Mutating a minibinder against a polymerase beta nucleotidyltransferase domain

The target was a polymerase beta nucleotidyltransferase domain-containing protein from Gammaproteobacteria.

Target sequence: MVFDQMIENIVSLAAKNDDIDALWLYGSRAQDREVASSDYDLAVAFKNFNLSPMNKLLRPNELAIDWADDLAVNTELISIVDINTVPIYLAFNIVEYGKVIYSSDTGREFKEQDRIYSRYEFDVKESENNE

Starting binder: SEFLEEMLEIAEALLEVAKSGDDKKMRVARNMLERLLERYPPNSPAHQRLLFQLGFLLAMAKRAIRGDPEERKKLKKAVEKFMEEVEKEMEKQ

In silico complex, binder last:
């Protein structure tokens, strides 16, 4: 297998999309635990927040389908989530153990990291206090 | 819960998309989901996870409407698995 050519192709697709401020790789491939058949687990910080809740929900999955088509791979190989809408424990794992593989250089990835750490710390404290 | 029951109704509409590729059934499913989101902002980890999975199913259904029999078969399998997860969550209540 060519050294991570798929990641290079994904980064190229992200750089062409004006609605993407940052892209994380997470899951097994970010933690060097992947096998050849492992999915590419991706998270996106989208630029446009002026969408209906329905369109925000659908946007990452529609992008995954579009990218799988562009890459000529099975749609199950590409998984994309929105960093702003995933459950907080997944968001924390993405920013803590994932890797930023694309940035539009707006600083958005650092803003999301700060938001997620603060929210995660609050949620952990609330869970401990209530239990 | 009413939330979980409505998710099953949406899933049943998506099964009809898998069978027929019918755009009308897709619009029914989308309308149901919009109403669900307006009434039930996700407030538990289980509900958030199921809603996330349902969004993926709707994106798959959009592909299935293109008429590719393989995409409809993939959608059917995914919806059936999702319904099992919802039913498991309902049994916890």

All structures, and every gain or loss in binding, were computed rather than measured.

1. The binder received L51F and M83I. L51, in helix 3, had rested against target L57, while M83, in helix 4, had no consistent target contact. Predicted binding improved over the starting design, and both mutations were kept. F51 only grazed target L57 and I83 stayed out of contact, so the contacts did not explain the gain.

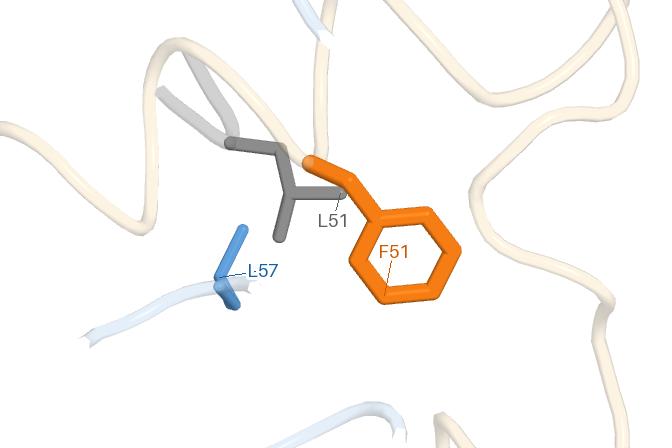
Binder L51F beside target L57, with the old side chain gray, the new one orange and target residues blue. Here and below, any dashes link polar atoms that lie close in one sampled model; the text counts only contacts that most of the models share.

2. R30Y replaced a helix 2 arginine that brushed target M54 and L58, and Q48D a helix 3 glutamine hydrogen-bonded to the backbone of target T85. There was reason to expect much weaker binding than with the best design so far. No reliable complex emerged. The shorter aspartate may have missed that backbone, or the rigid tyrosine may have fitted poorly.

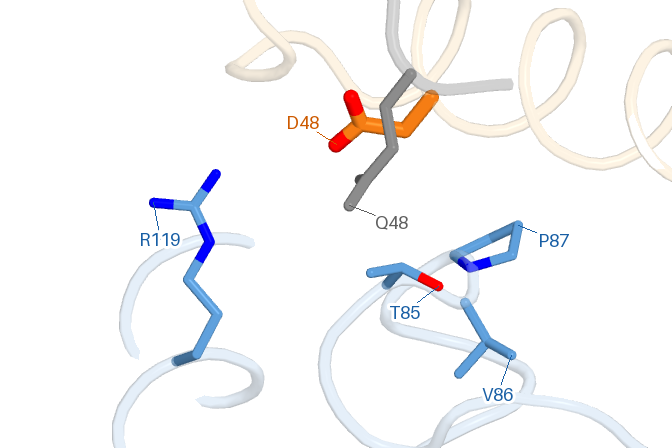
Q48D with target T85, V86, P87 and R119.

3. F51L, F52Q and F56H changed helix 3. F52 had lain against target V81, V86 and P87, while F51 and F56 skimmed target L57 and N61, respectively. The mutations loosened the predicted hold. L51 regained fuller contact with target L57 and H56 still skimmed target N61, but Q52 kept only target V86. Binder R63 gained a salt bridge to target D69, while the bonds from binder G55 to target N61 and binder K74 to target E76 disappeared. Polar glutamine was probably a poor cover for the nonpolar patch.

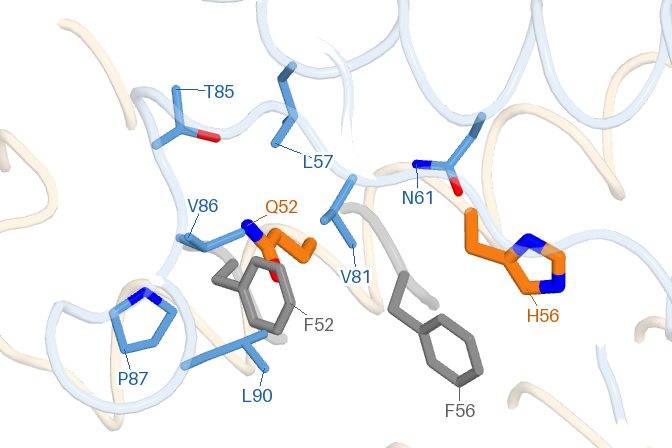
F52Q and F56H with target residues including N61, V81, V86 and P87.

4. Q48E put a charge on the side chain bonded to the target T85 backbone, and F51V shrank the one grazing target L57. Given these, the binder was expected to bind far worse, and it could not be docked convincingly. Glutamate cannot donate glutamine's hydrogen bond, and valine favors helices less, so either might have been responsible.

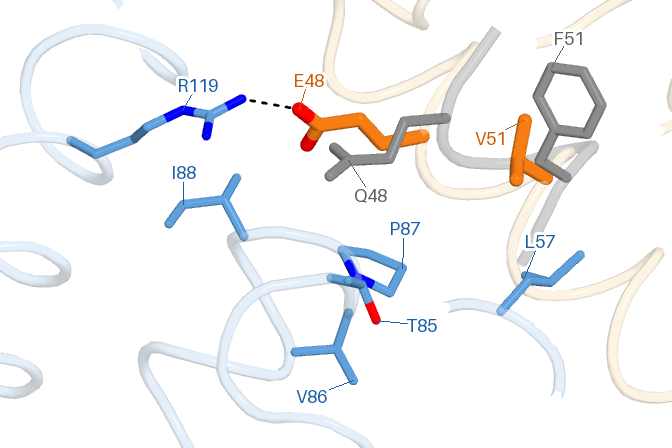
Q48E and F51V with target residues including L57 and T85.

5. R30M and L37H altered helix 2, where R30 brushed target M54 and L58, and L37 covered target P53 and M54. The mutant ranked below the best design so far in predicted binding, with an uncertain placement. Histidine plausibly suited that greasy surface less than leucine.

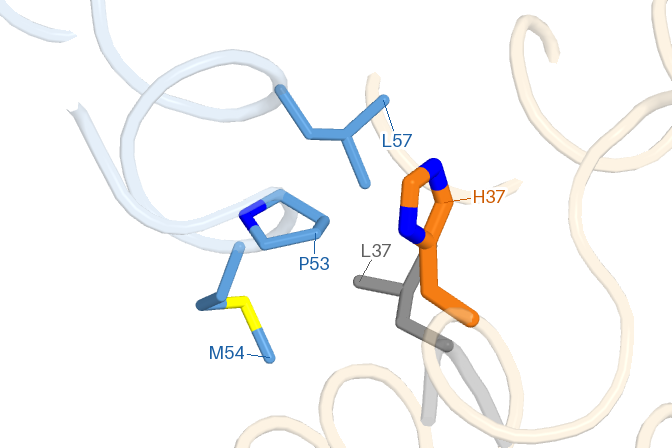
L37H, laid onto the earlier pose, with target P53, M54 and L57.

6. L37A trimmed the leucine on target P53 and M54, P42M replaced a loop proline just reaching target P53, and F56H replaced the ring skimming target N61. The computed call was weakened binding. A37 lost contact, M42 settled against target P53 and L57, H56 remained marginal, and binder K62 formed a salt bridge with target E62. The new contacts apparently could not make up for the missing leucine, though the other mutations may have had costs too.

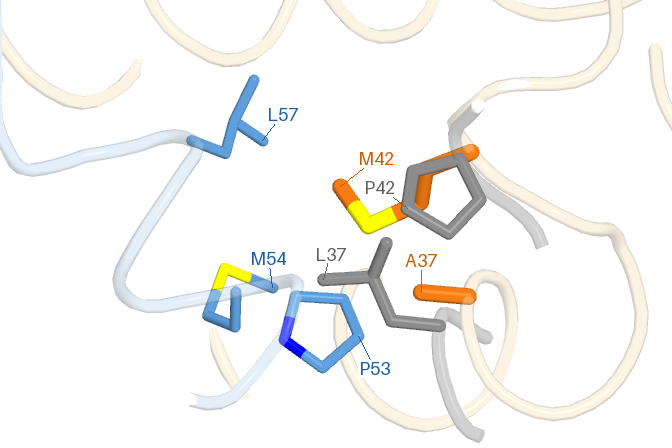
L37A and P42M with target P53, M54 and L57.

7. The mutant combined L33F, R66Q and K74M. Binder L33 had nestled against target M54 and L57, R66 had lightly met target I65, D69 and T75, and K74 had paired with target E76. Much weaker binding was expected, and no dependable pose was found. The larger ring may have crowded its site, while removing positive charges may have reduced attraction to the acidic surface.

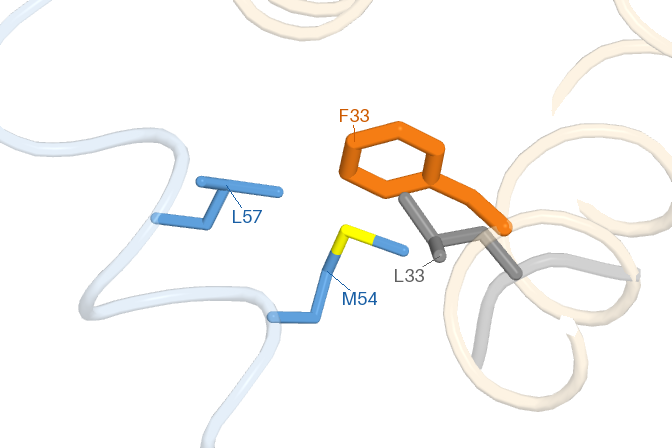
L33F with target M54 and L57.

8. F52I replaced the ring on target V81, V86 and P87, and R66V the arginine near target I65, D69 and T75. The modelled hold became far looser, with no settled binding position. Both new residues branch close to the backbone, which could have strained helix 3, and isoleucine lacks a flat aromatic face.

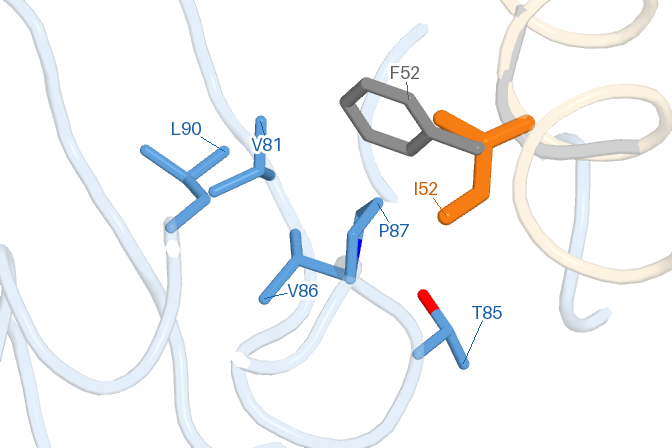
F52I, laid onto the earlier pose, with target residues including V81, V86 and P87.

9. F52M, L58I and K74I changed the binder residues meeting the target's V81/V86/P87 patch, L58 and E76, respectively. The binder was predicted to bind much worse, and its placement was unreliable. All the replacements were hydrophobic, suggesting that shape or the lysine's charge mattered beyond greasiness alone.

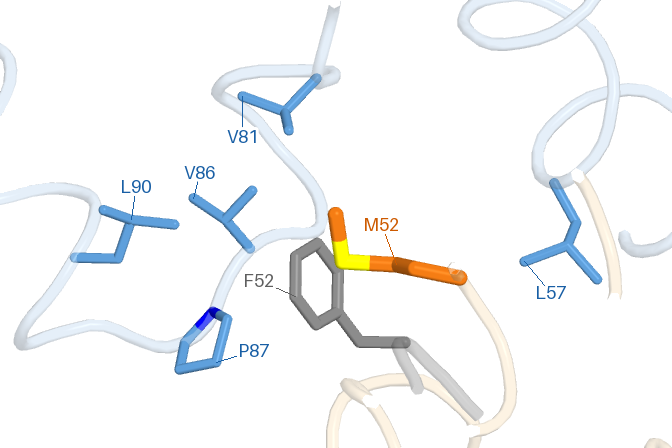
F52M with target L57, V81, V86, P87 and L90.

10. F52H put a smaller, polar ring on the same patch, and G55S added a side chain where the binder backbone hydrogen-bonded to target N61. The mutant ranked far lower as a predicted binder and gave no credible complex. Burying either polar group without a partner could have been costly.

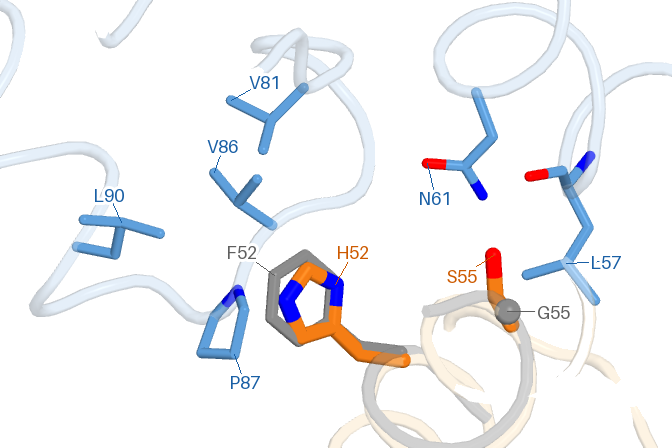
F52H and G55S, laid onto the earlier pose, with target residues including N61, V86 and P87.

11. L33Q, K62L and R63N came together. Binder L33 had contacted target M54 and L57, K62 target I65, and R63 target T75. Computed binding was greatly weakened, and the pose was unresolved. Possible causes were a polar amide on a nonpolar surface and the loss of positive charge from helix 3.

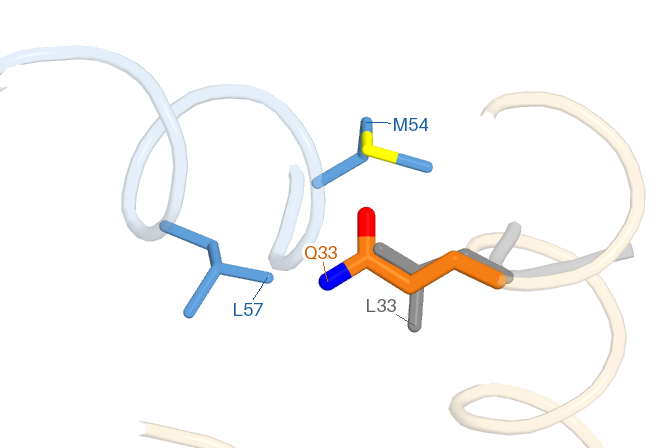
L33Q, laid onto the earlier pose, with target M54 and L57.

12. F51R and A59D introduced charges where the binder had grazed target L57 and sat against target N61. There were grounds to expect much weaker binding, and no trustworthy complex formed. Aspartate may have been too large for the alanine's site or repelled by target E62, and arginine was an unlikely partner for leucine.

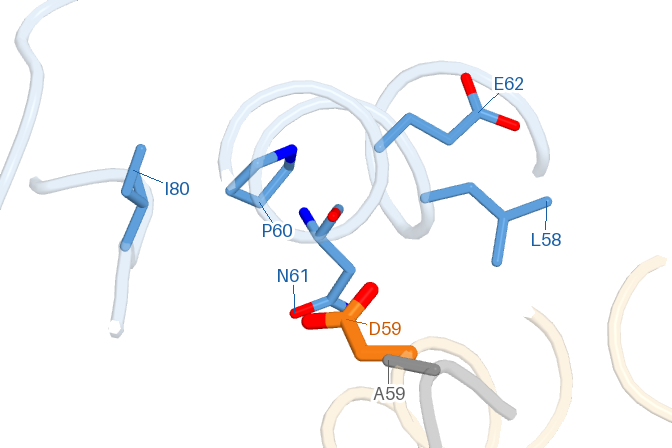
A59D, laid onto the earlier pose, with target residues including N61 and E62.

13. R30I replaced the arginine brushing target M54 and L58, and P45Y an early helix 3 proline that just reached target R119. The predicted hold was left far looser, without a clear pose. Such light contacts explained little, though proline may have helped shape the start of the helix.

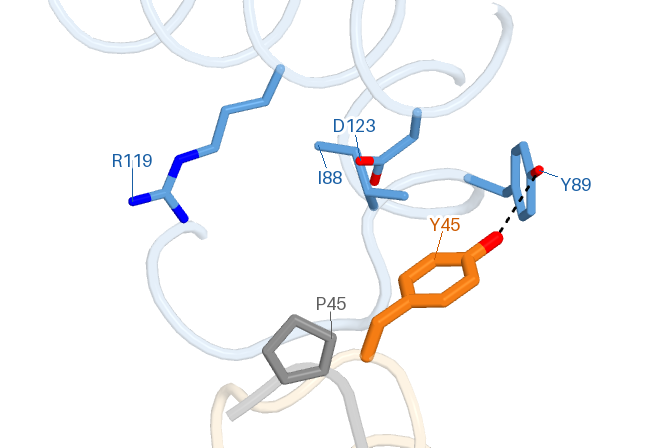
P45Y with target I88, Y89, R119 and D123.

14. The binder received P41E, K62I and A78L. K62 had leaned on target I65, while P41, in a loop, and A78, in helix 4, had no lasting contact. It was predicted to bind better, and all three mutations were carried forward. The pose shifted: I62 met target L58, L78 met target E76, and E41 remained out of contact. Binder F56 and M60 closed on target I65, and R63 paired with target D66. Broader nonpolar contact probably outweighed losing the bonds from binder G55 to target N61 and binder K74 to target E76.

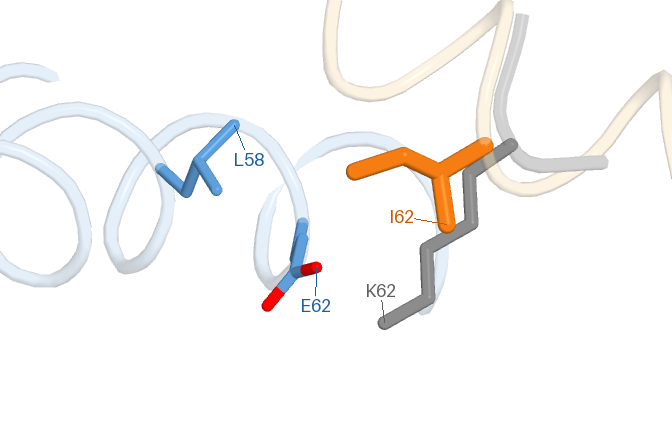
K62I with target L58 and E62, the old binder laid onto the new pose.

15. F56Q replaced the ring now against target I65, and K74E reversed the charge of a lysine hydrogen-bonded to target T75. In predicted binding the mutant fell far below the best design so far, with no dependable placement. It may have uncovered target I65, or repelled target E76.

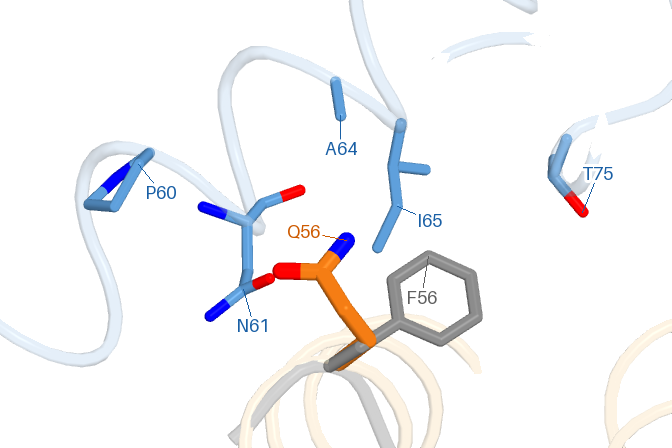
F56Q, laid onto the earlier pose, with target residues including N61, I65 and T75.

16. A59I enlarged the alanine against target N61, and R63K replaced an arginine that lay on target I65 and formed salt bridges with target D66 and D69. The computed call was greatly weakened binding. I59 reached target L58, E62 and I65, but K63 had no stable contact. Binder F56, I62 and K74 also lost their contacts with target I65, L58 and T75, respectively. Isoleucine may have wedged the helix away, and lysine's charge alone may not have substituted for arginine's reach.

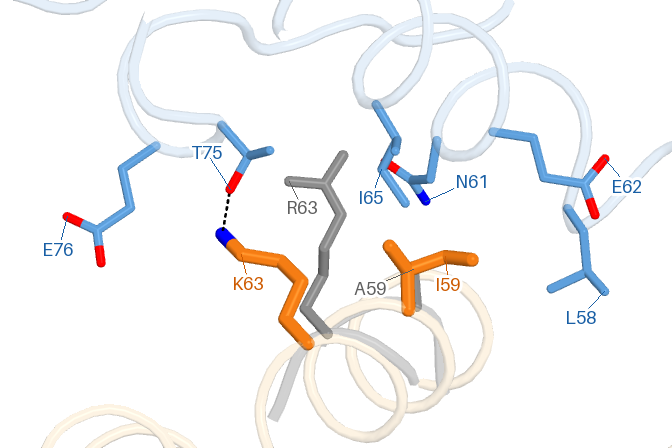
R63K and A59I with target residues including N61, E62 and I65, the old binder laid onto the new pose.

17. F51W, K74A and L78Y changed the binder residues touching target L57, T75 and E76, respectively. Much weaker binding was expected, and the complex was poorly defined. The larger rings may have been too bulky, and alanine could not make the lysine's side-chain hydrogen bond.

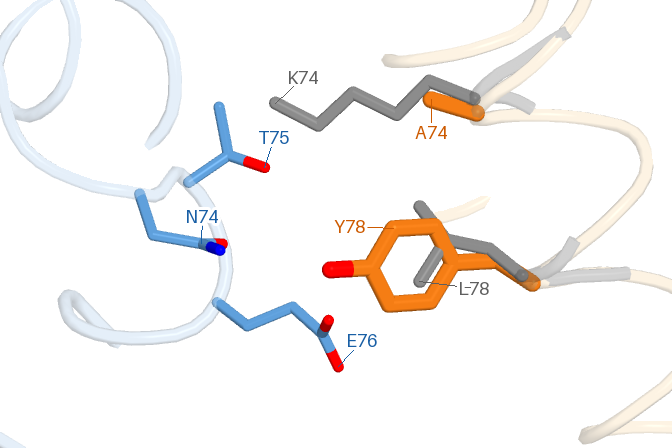
L78Y and K74A, laid onto the earlier pose, with target N74, T75 and E76.

18. Q48D replaced a glutamine now resting on target P87, and G55A added a methyl where glycine had skirted target L57, L58 and N61. The predicted hold became far tighter, and both were kept. D48 stayed on target P87 and hydrogen-bonded to target Y89, while A55 fitted against target L57. Binder R30, P42 and P45 gained contact with target M54, P87 and Y89, respectively, although R63 lost target D69. Alanine probably filled a small gap and steadied the helix, but neither mutation was tested alone. Q48D had also been in mutant 2, so that loss may have reflected R30Y or the earlier pose.

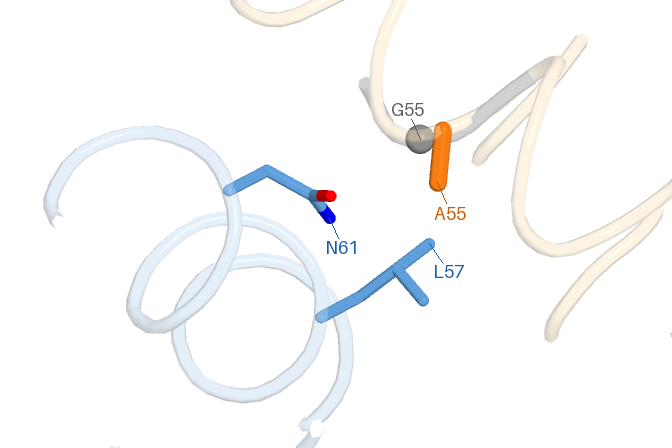
G55A with target L57 and N61.

19. F52L replaced the ring on target P87, and L58P the binder leucine against target L58. The binder was expected to bind far worse, and no convincing pose remained. Proline probably disrupted helix 3, obscuring any effect of leucine at position 52.

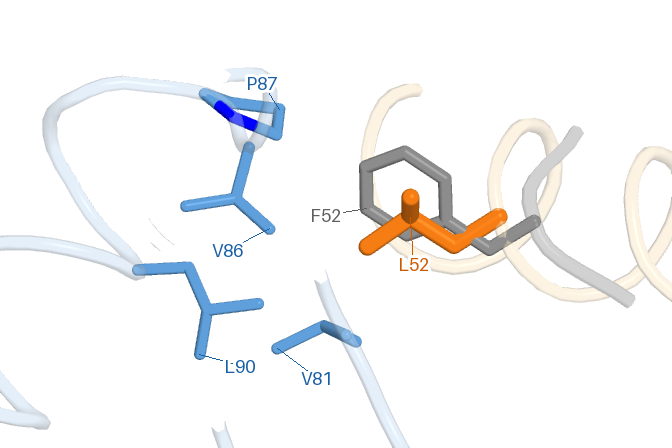
F52L with target V81, V86, P87 and L90.

The best design overall was mutant 18, carrying P41E, Q48D, L51F, G55A, K62I, A78L and M83I. Its modelled interface was confident, and its predicted binding was far better than that of the start.

Final binder: SEFLEEMLEIAEALLEVAKSGDDKKMRVARNMLERLLERYEPNSPAHDRLFFQLAFLLAMAIRAIRGDPEERKKLKKLVEKFIEEVEKEMEKQ

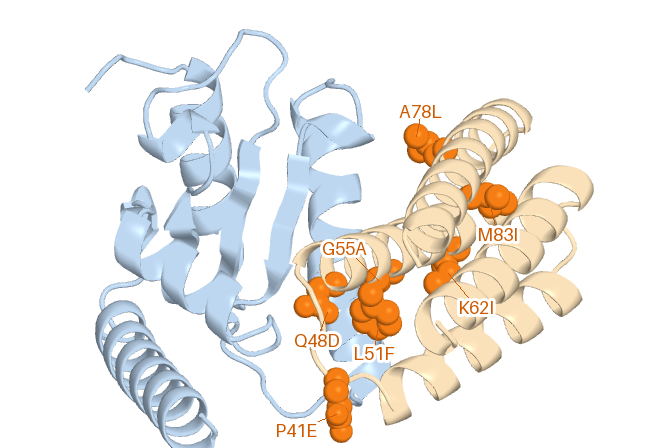
The final complex, target pale blue and binder pale orange, with side chains that differ from the start as orange spheres.

The predictions favored nonpolar cover for the target's helical P53, M54, L57 and L58, supplied by binder L33, L37, F51, A55, L58 and I62. They favored small alanines at binder positions 55 and 59, F52 against target P87, and F56 and M60 against target I65, with L78 beside target E76. The preferred polar links joined binder R30 to target N55, D48 to target Y89, R63 to target D66, and K74 to target T75.

The predictions disfavored polar residues at binder positions 33, 37, 52 and 56, bulk or charge at 59, and proline in the middle of helix 3. Every mutant that replaced binder F52, R30 or K74 was predicted to bind worse. Since mutations always came in groups, these preferences remained inferences about individual positions.